Side-chain changes in a minibinder against DctD

The target is DctD, a C4-dicarboxylate transport transcriptional regulatory protein from Pseudomonadota; the sequence used may represent a single domain. Its binding site is mostly helical and mixes small, aromatic and acidic residues.

Target sequence: MSSLRKSTVYVIDDDPDVLGSLRFLLEAEGFETLTFRTASAALEASVPRHADCFIIDYKMPGMNGLDLVSRLHGQDVRVPIILITGDPDETIAAKAMAAGVHYVLRKPHLEESLIAHVRQAMQDGPAATGPS

Starting minibinder, 78 residues: MSEEARERIRRRVDAFARLVDFALERYREVLAANPASSPKGREERREHRESMLRNIARRGGVLLRLLERVVEEDAAAQ

This is the structural model for those sequences.
Amino acid sequence: MSSLRKSTVYVIDDDPDVLGSLRFLLEAEGFETLTFRTASAALEASVPRHADCFIIDYKMPGMNGLDLVSRLHGQDVRVPIILITGDPDETIAAKAMAAGVHYVLRKPHLEESLIAHVRQAMQDGPAATGPS
Amino acid sequence: MSEEARERIRRRVDAFARLVDFALERYREVLAANPASSPKGREERREHRESMLRNIARRGGVLLRLLERVVEEDAAAQ
Repeated sequence: MSSLRKSTVYVIDDDPDVLGSLRFLLEAEGFETLTFRTASAALEASVPRHADCFIIDYKMPGMNGLDLVSRLHGQDVRVPIILITGDPDETIAAKAMAAGVHYVLRKPHLEESLIAHVRQAMQDGPAATGPS
Repeated sequence: MSEEARERIRRRVDAFARLVDFALERYREVLAANPASSPKGREERREHRESMLRNIARRGGVLLRLLERVVEEDAAAQ
């Protein structure tokens, strides 16, 4: 069942199995989902298209997820960003929060928390609750 | 069961079916890239198949939980 306009979520991860799994969760909840295997592809697509939320994997070949966040903000993209990581390094979480990421979520076990965080981030809007 | 609940169930089942289709398409690509005639090719095929089946099974468990939630929410609304 579509809303007035389906909310569109961009998902960036170099692992196509992760992309398929995240698309499953998002589509099950009624979101339109675009998936990208590279940060470069996501950046190119972000110029002409509207995303309502980004889900970005931290560890990717070449440009990591935080570099992608910086580039999106440099393009004046202000929609909510959720970072996902398989690496529980607390310095990554601190850097992501300082960069204005709305949430940092851990792989695996995203199925119980991802959708709730996407909805909350979109409700809060751009940087509405950020410390900066 | 309400029509809204039926639609939510159908949407979730359809999304899972697309996940399975995607996984099978990737597996066909692995088969094409890794000939069964070589030991390395056979090992890569087996490893991918095992990983794919585990992922599908894990996501099947997720689907079950999502469907259970729909059924429980529908019952509570009645």

The binder's first and second helices face a surface that includes target P16, D17, S21, F24, E27, A28 and E29. Nothing here is measured in a lab: all structures and outcomes are computed predictions. Each mutant is made from, and compared with, the incumbent, meaning the best design so far. Residues belong to the binder unless marked as the target's.

1. What does F16→Y do in the first helix? It is predicted to impair binding. F16 rests against target F24, and the mutant cannot be placed reliably on the target. One possible reason is that tyrosine's hydroxyl is poorly accommodated at a nonpolar contact.

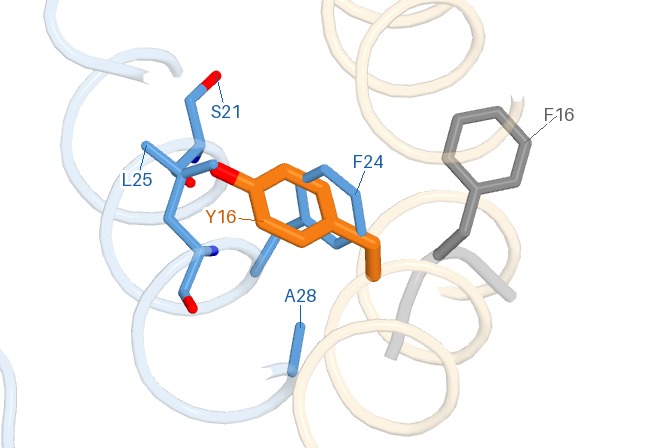
F16→Y laid onto the earlier design's pose, with the old side chain gray, the new one orange, and target S21, F24, L25 and A28 blue. In every panel, a dashed line is a polar contact in that particular model; the description keeps to bonds found in a majority of the models.

2. How does A15→T fare, one position earlier? It comes out behind in the prediction. A15 nestles among target F24, E27 and A28. With threonine there is no dependable model of the complex, but a larger, branched side chain may crowd this spot.

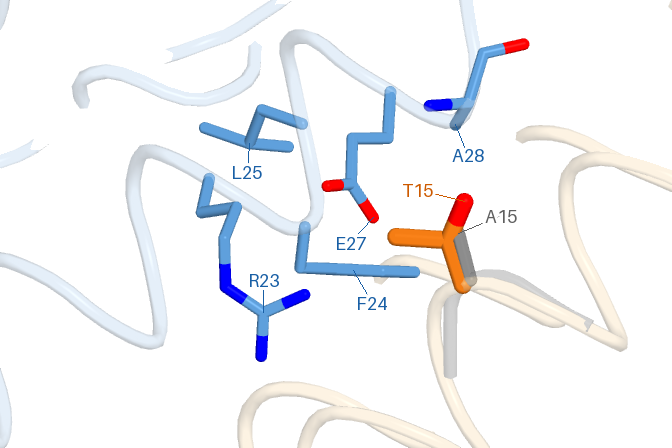
A15→T superimposed on the earlier design's pose, with target F24, E27 and A28.

3. Does R26→N matter, farther along the first helix? Predicted binding is about the same, so R26 stays. Arginine forms a salt bridge with target D17 but lies near the like charge of target R37. Asparagine gives up the bridge and hydrogen-bonds to that target arginine, while still touching target P16. The gains and losses may cancel.

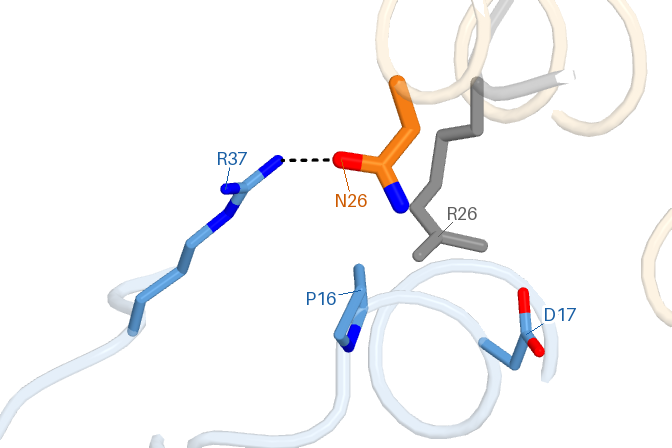
R26→N beside target P16, D17 and R37.

4. What follows from reversing a first-helix charge with R11→E? The change is expected to reduce affinity. R11 lies against target A28 and G30, whereas the mutant's placement is uncertain. Glutamate might be repelled by the acidic target E27 and E29 nearby.

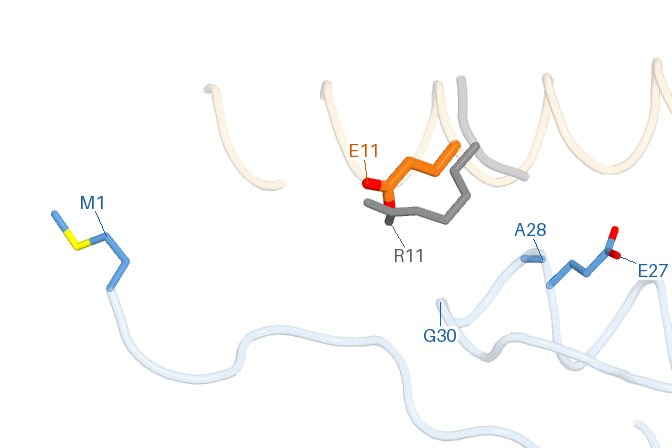
R11→E with target E27, A28 and G30.

5. What about an aromatic ring there, R11→F? This mutant comes out behind in the prediction. No reliable complex shows what becomes of the contacts with target A28 and G30. Both replacements remove a flexible, positive side chain, which may suit this acidic neighborhood.

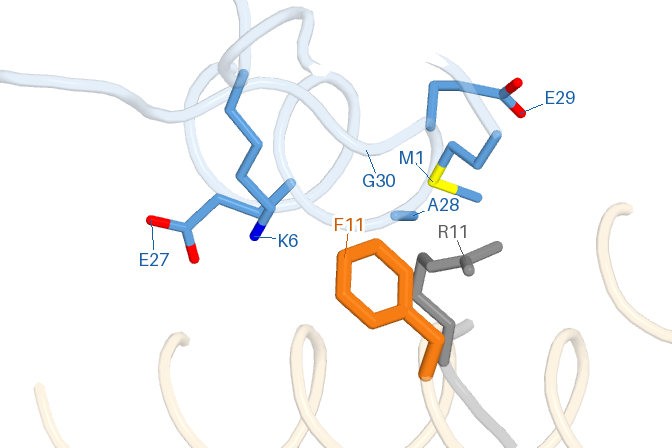
R11→F near target E27, A28, E29 and G30.

6. How does L19→Y affect the middle of the first helix's binding face? It is predicted to improve binding greatly, and the mutant becomes the incumbent. Leucine touches only target F24; tyrosine also reaches target G20 and S21, while R59 loses its packing against that serine. Glycine has no side chain, so target G20 plausibly leaves a shallow space that a broad ring can cover.

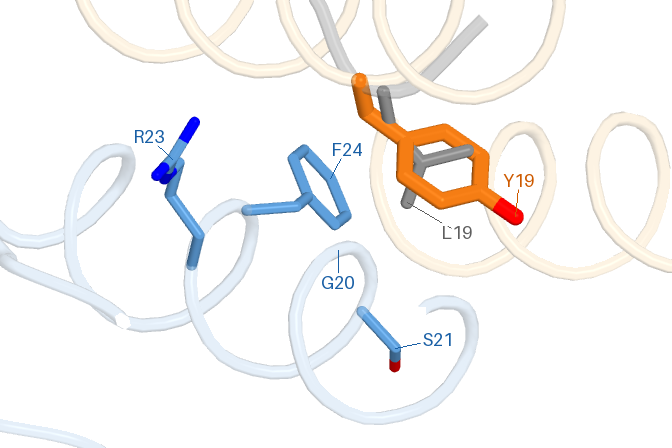
L19→Y with target G20, S21 and F24.

7. What happens with R12→I, nearer the start of that helix? It is expected to enhance affinity and is carried forward with Y19. Arginine touches target A28, hydrogen-bonds to its backbone and forms a salt bridge with target E29. Isoleucine keeps only the packing, but R69 now pairs with target E29, and V62 loses contact with target E111. A compact hydrophobic group may suit alanine's methyl, with another arginine supplying the charge partner.

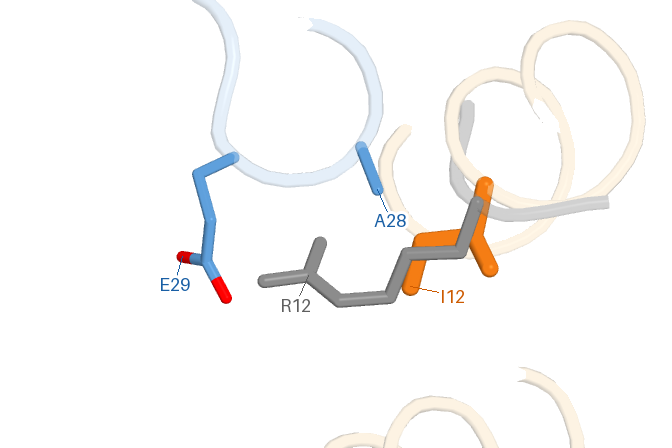
R12→I beside target A28 and E29.

8. Where does Y19→R stand against this incumbent? It comes out far behind in the prediction. Tyrosine covers target G20 and F24; arginine keeps the latter but leaves the glycine and lies against target R23, another positive charge. R11 and F22 also lose contacts, although R59 and L66 gain some. Repulsion and lost coverage probably both contribute.

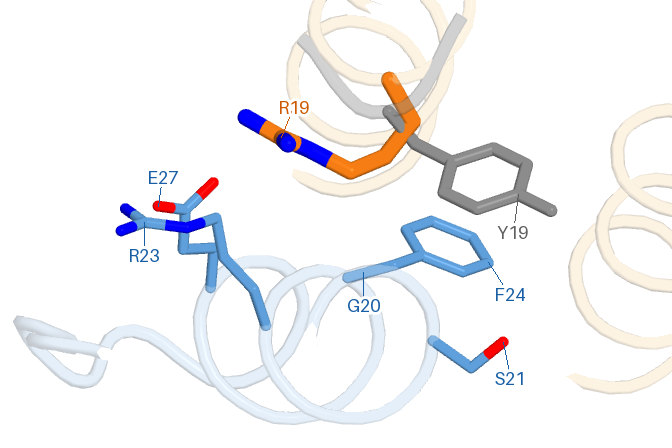
Y19→R among target G20, R23, F24 and E27.

9. What is the effect of I12→Y? It is predicted to impair binding severely. Either side chain touches target A28, but the salt bridge between R69 and target E29 disappears in the mutant. The bulky ring may disturb the fit at this end of the interface.

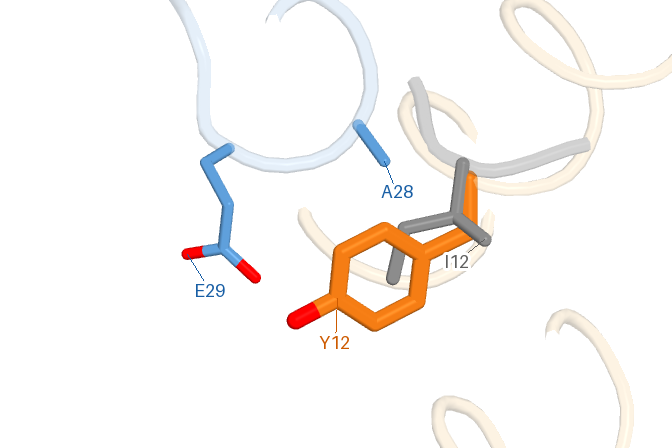
I12→Y with target A28 and E29.

10. How does a different ring, Y19→H, compare? It is expected to reduce affinity sharply. Histidine retains target F24 but not target G20, and F22 comes away from target P16. A new salt bridge from R8 to target E29 evidently does not compensate. The smaller, more polar ring seems unable to cover the same surface.

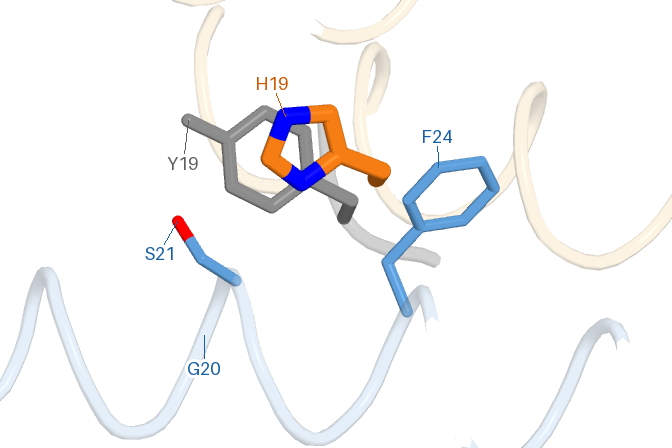
Y19→H near target G20, S21 and F24.

11. Does R26→L shift the balance? The mutant comes out roughly level in the prediction, and the incumbent stands. Leucine keeps the contact with target P16 and loses the salt bridge to target D17. Together with the asparagine mutant, this suggests that the bridge adds little overall.

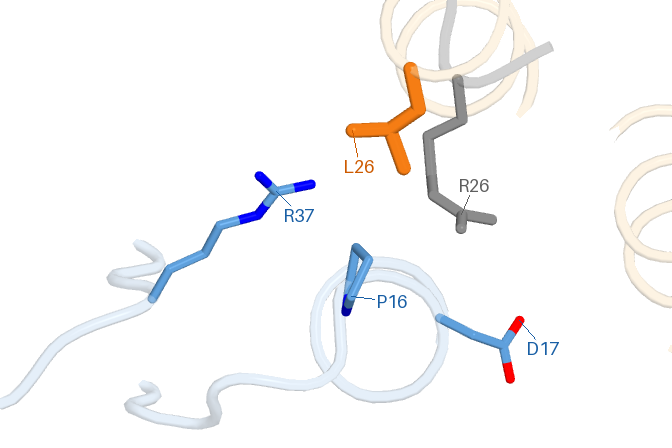
R26→L with target P16, D17 and R37.

12. What comes of F16→L? It is predicted to impair binding. Leucine still meets target F24, while R11 loses its contact with target G30. Since tyrosine also falls behind here, the position appears to prefer a ring without a polar substituent.

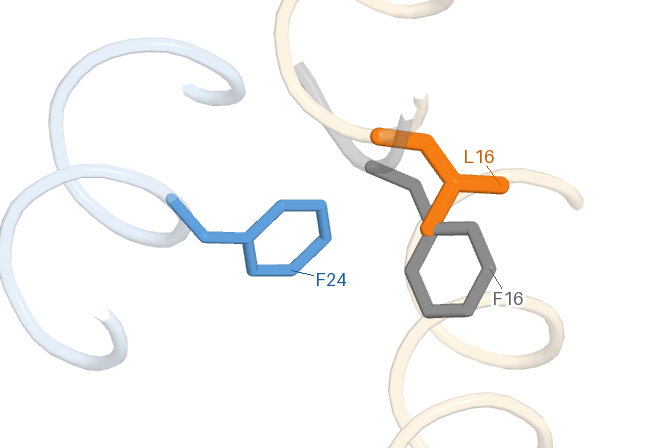
F16→L beside target F24.

13. In the second helix, what does R59→N do? It comes out ahead in the prediction, joining I12 and Y19 in a new incumbent. Like arginine, asparagine hydrogen-bonds to target S21 and touches target F24, though it no longer packs against the serine. Elsewhere, F22 gains target D17 and V62 regains target E111. The shorter side chain may let both helices settle more closely.

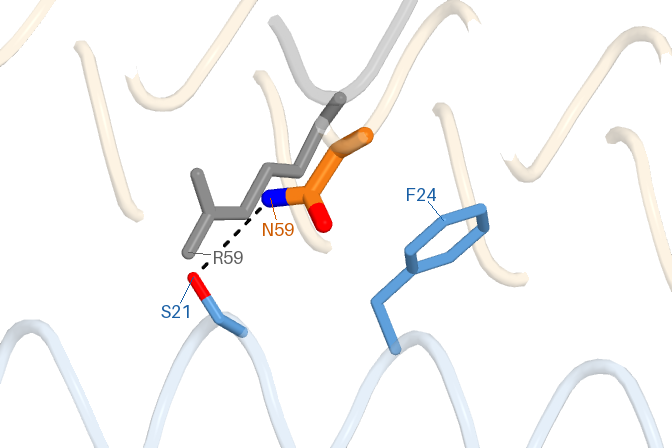
R59→N with target S21 and F24.

14. And the neighboring change, R58→G? Predicted affinity is essentially unchanged, so R58 is retained. Arginine leans on target E111, whereas glycine has no persistent partner. N55 gains a hydrogen bond to target D17 as F22 loses touch with it. The arginine's contact may be dispensable, or the new bond may offset its loss.

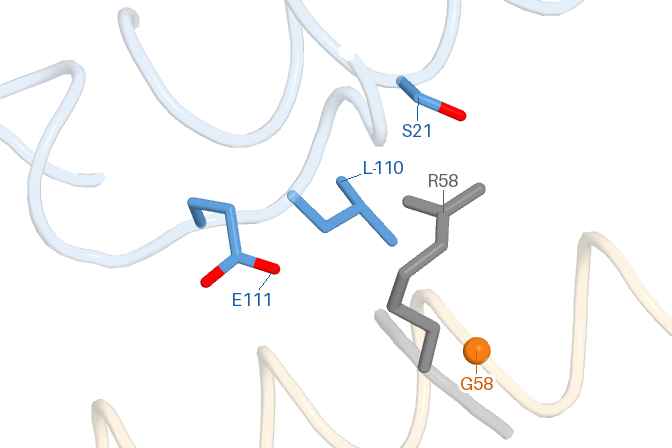
R58→G near target S21, L110 and E111.

15. How does swapping isomers, I12→L, turn out? It is expected to reduce affinity. Both side chains touch target A28. F22 loses target D17, but that also happens in the preceding mutant without a penalty, so the contacts do not readily explain this result.

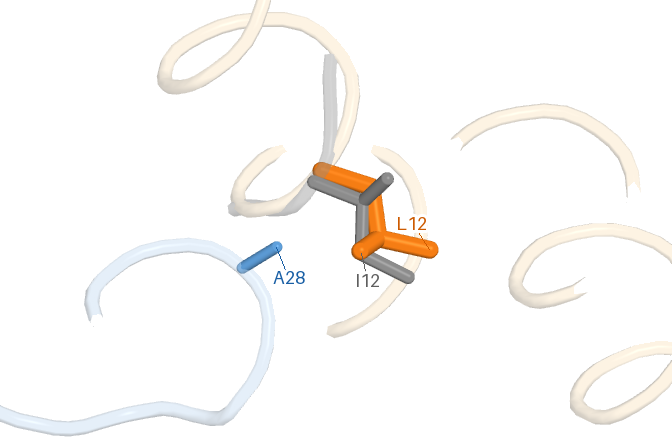
I12→L beside target A28.

16. What does Y19→T do? It comes out far behind in the prediction. Threonine only grazes target G20 and F24, where tyrosine sits snugly, and F22 parts from target D17. The short side chain probably cannot span the gap between the proteins.

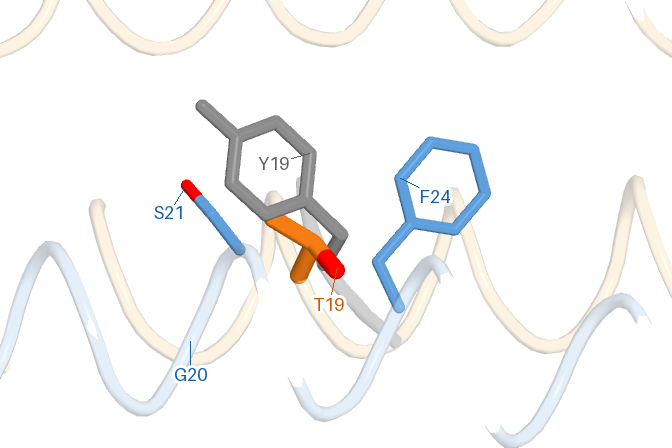
Y19→T with target G20, S21 and F24.

The best design overall carries R12→I, L19→Y and R59→N. It comes out far ahead of the start in the prediction, and its interface is modelled with confidence.

Final sequence: MSEEARERIRRIVDAFARYVDFALERYREVLAANPASSPKGREERREHRESMLRNIARNGGVLLRLLERVVEEDAAAQ

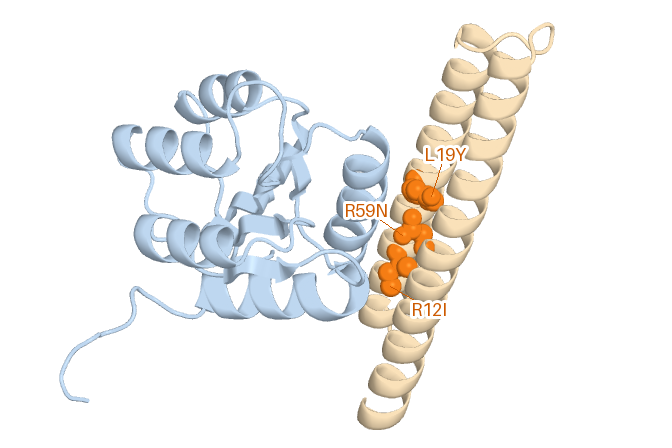
The whole final complex, with the target pale blue, the binder pale orange and the side chains that differ from the start as orange spheres.

The predictions favor a binder that surrounds target F24 and covers the nearby target G20. Position 19 stands out: tyrosine is preferred by a wide margin over leucine, arginine, histidine and threonine. Around it, the favored side chains are a small alanine at 15, phenylalanine at 16 rather than tyrosine or leucine, and a short asparagine at 59 that hydrogen-bonds to target S21.

Near target A28, the predictions favor isoleucine at 12 and arginine at 11, with R18 and R69 pairing with target E27 and E29. Positions 26 and 58 tolerate the replacements tried. The changes to avoid, on these predictions, are extra bulk at 15, glutamate or phenylalanine at 11, tyrosine or even leucine at 12, and side chains at 19 that leave target G20 uncovered or bring positive charge toward target R23.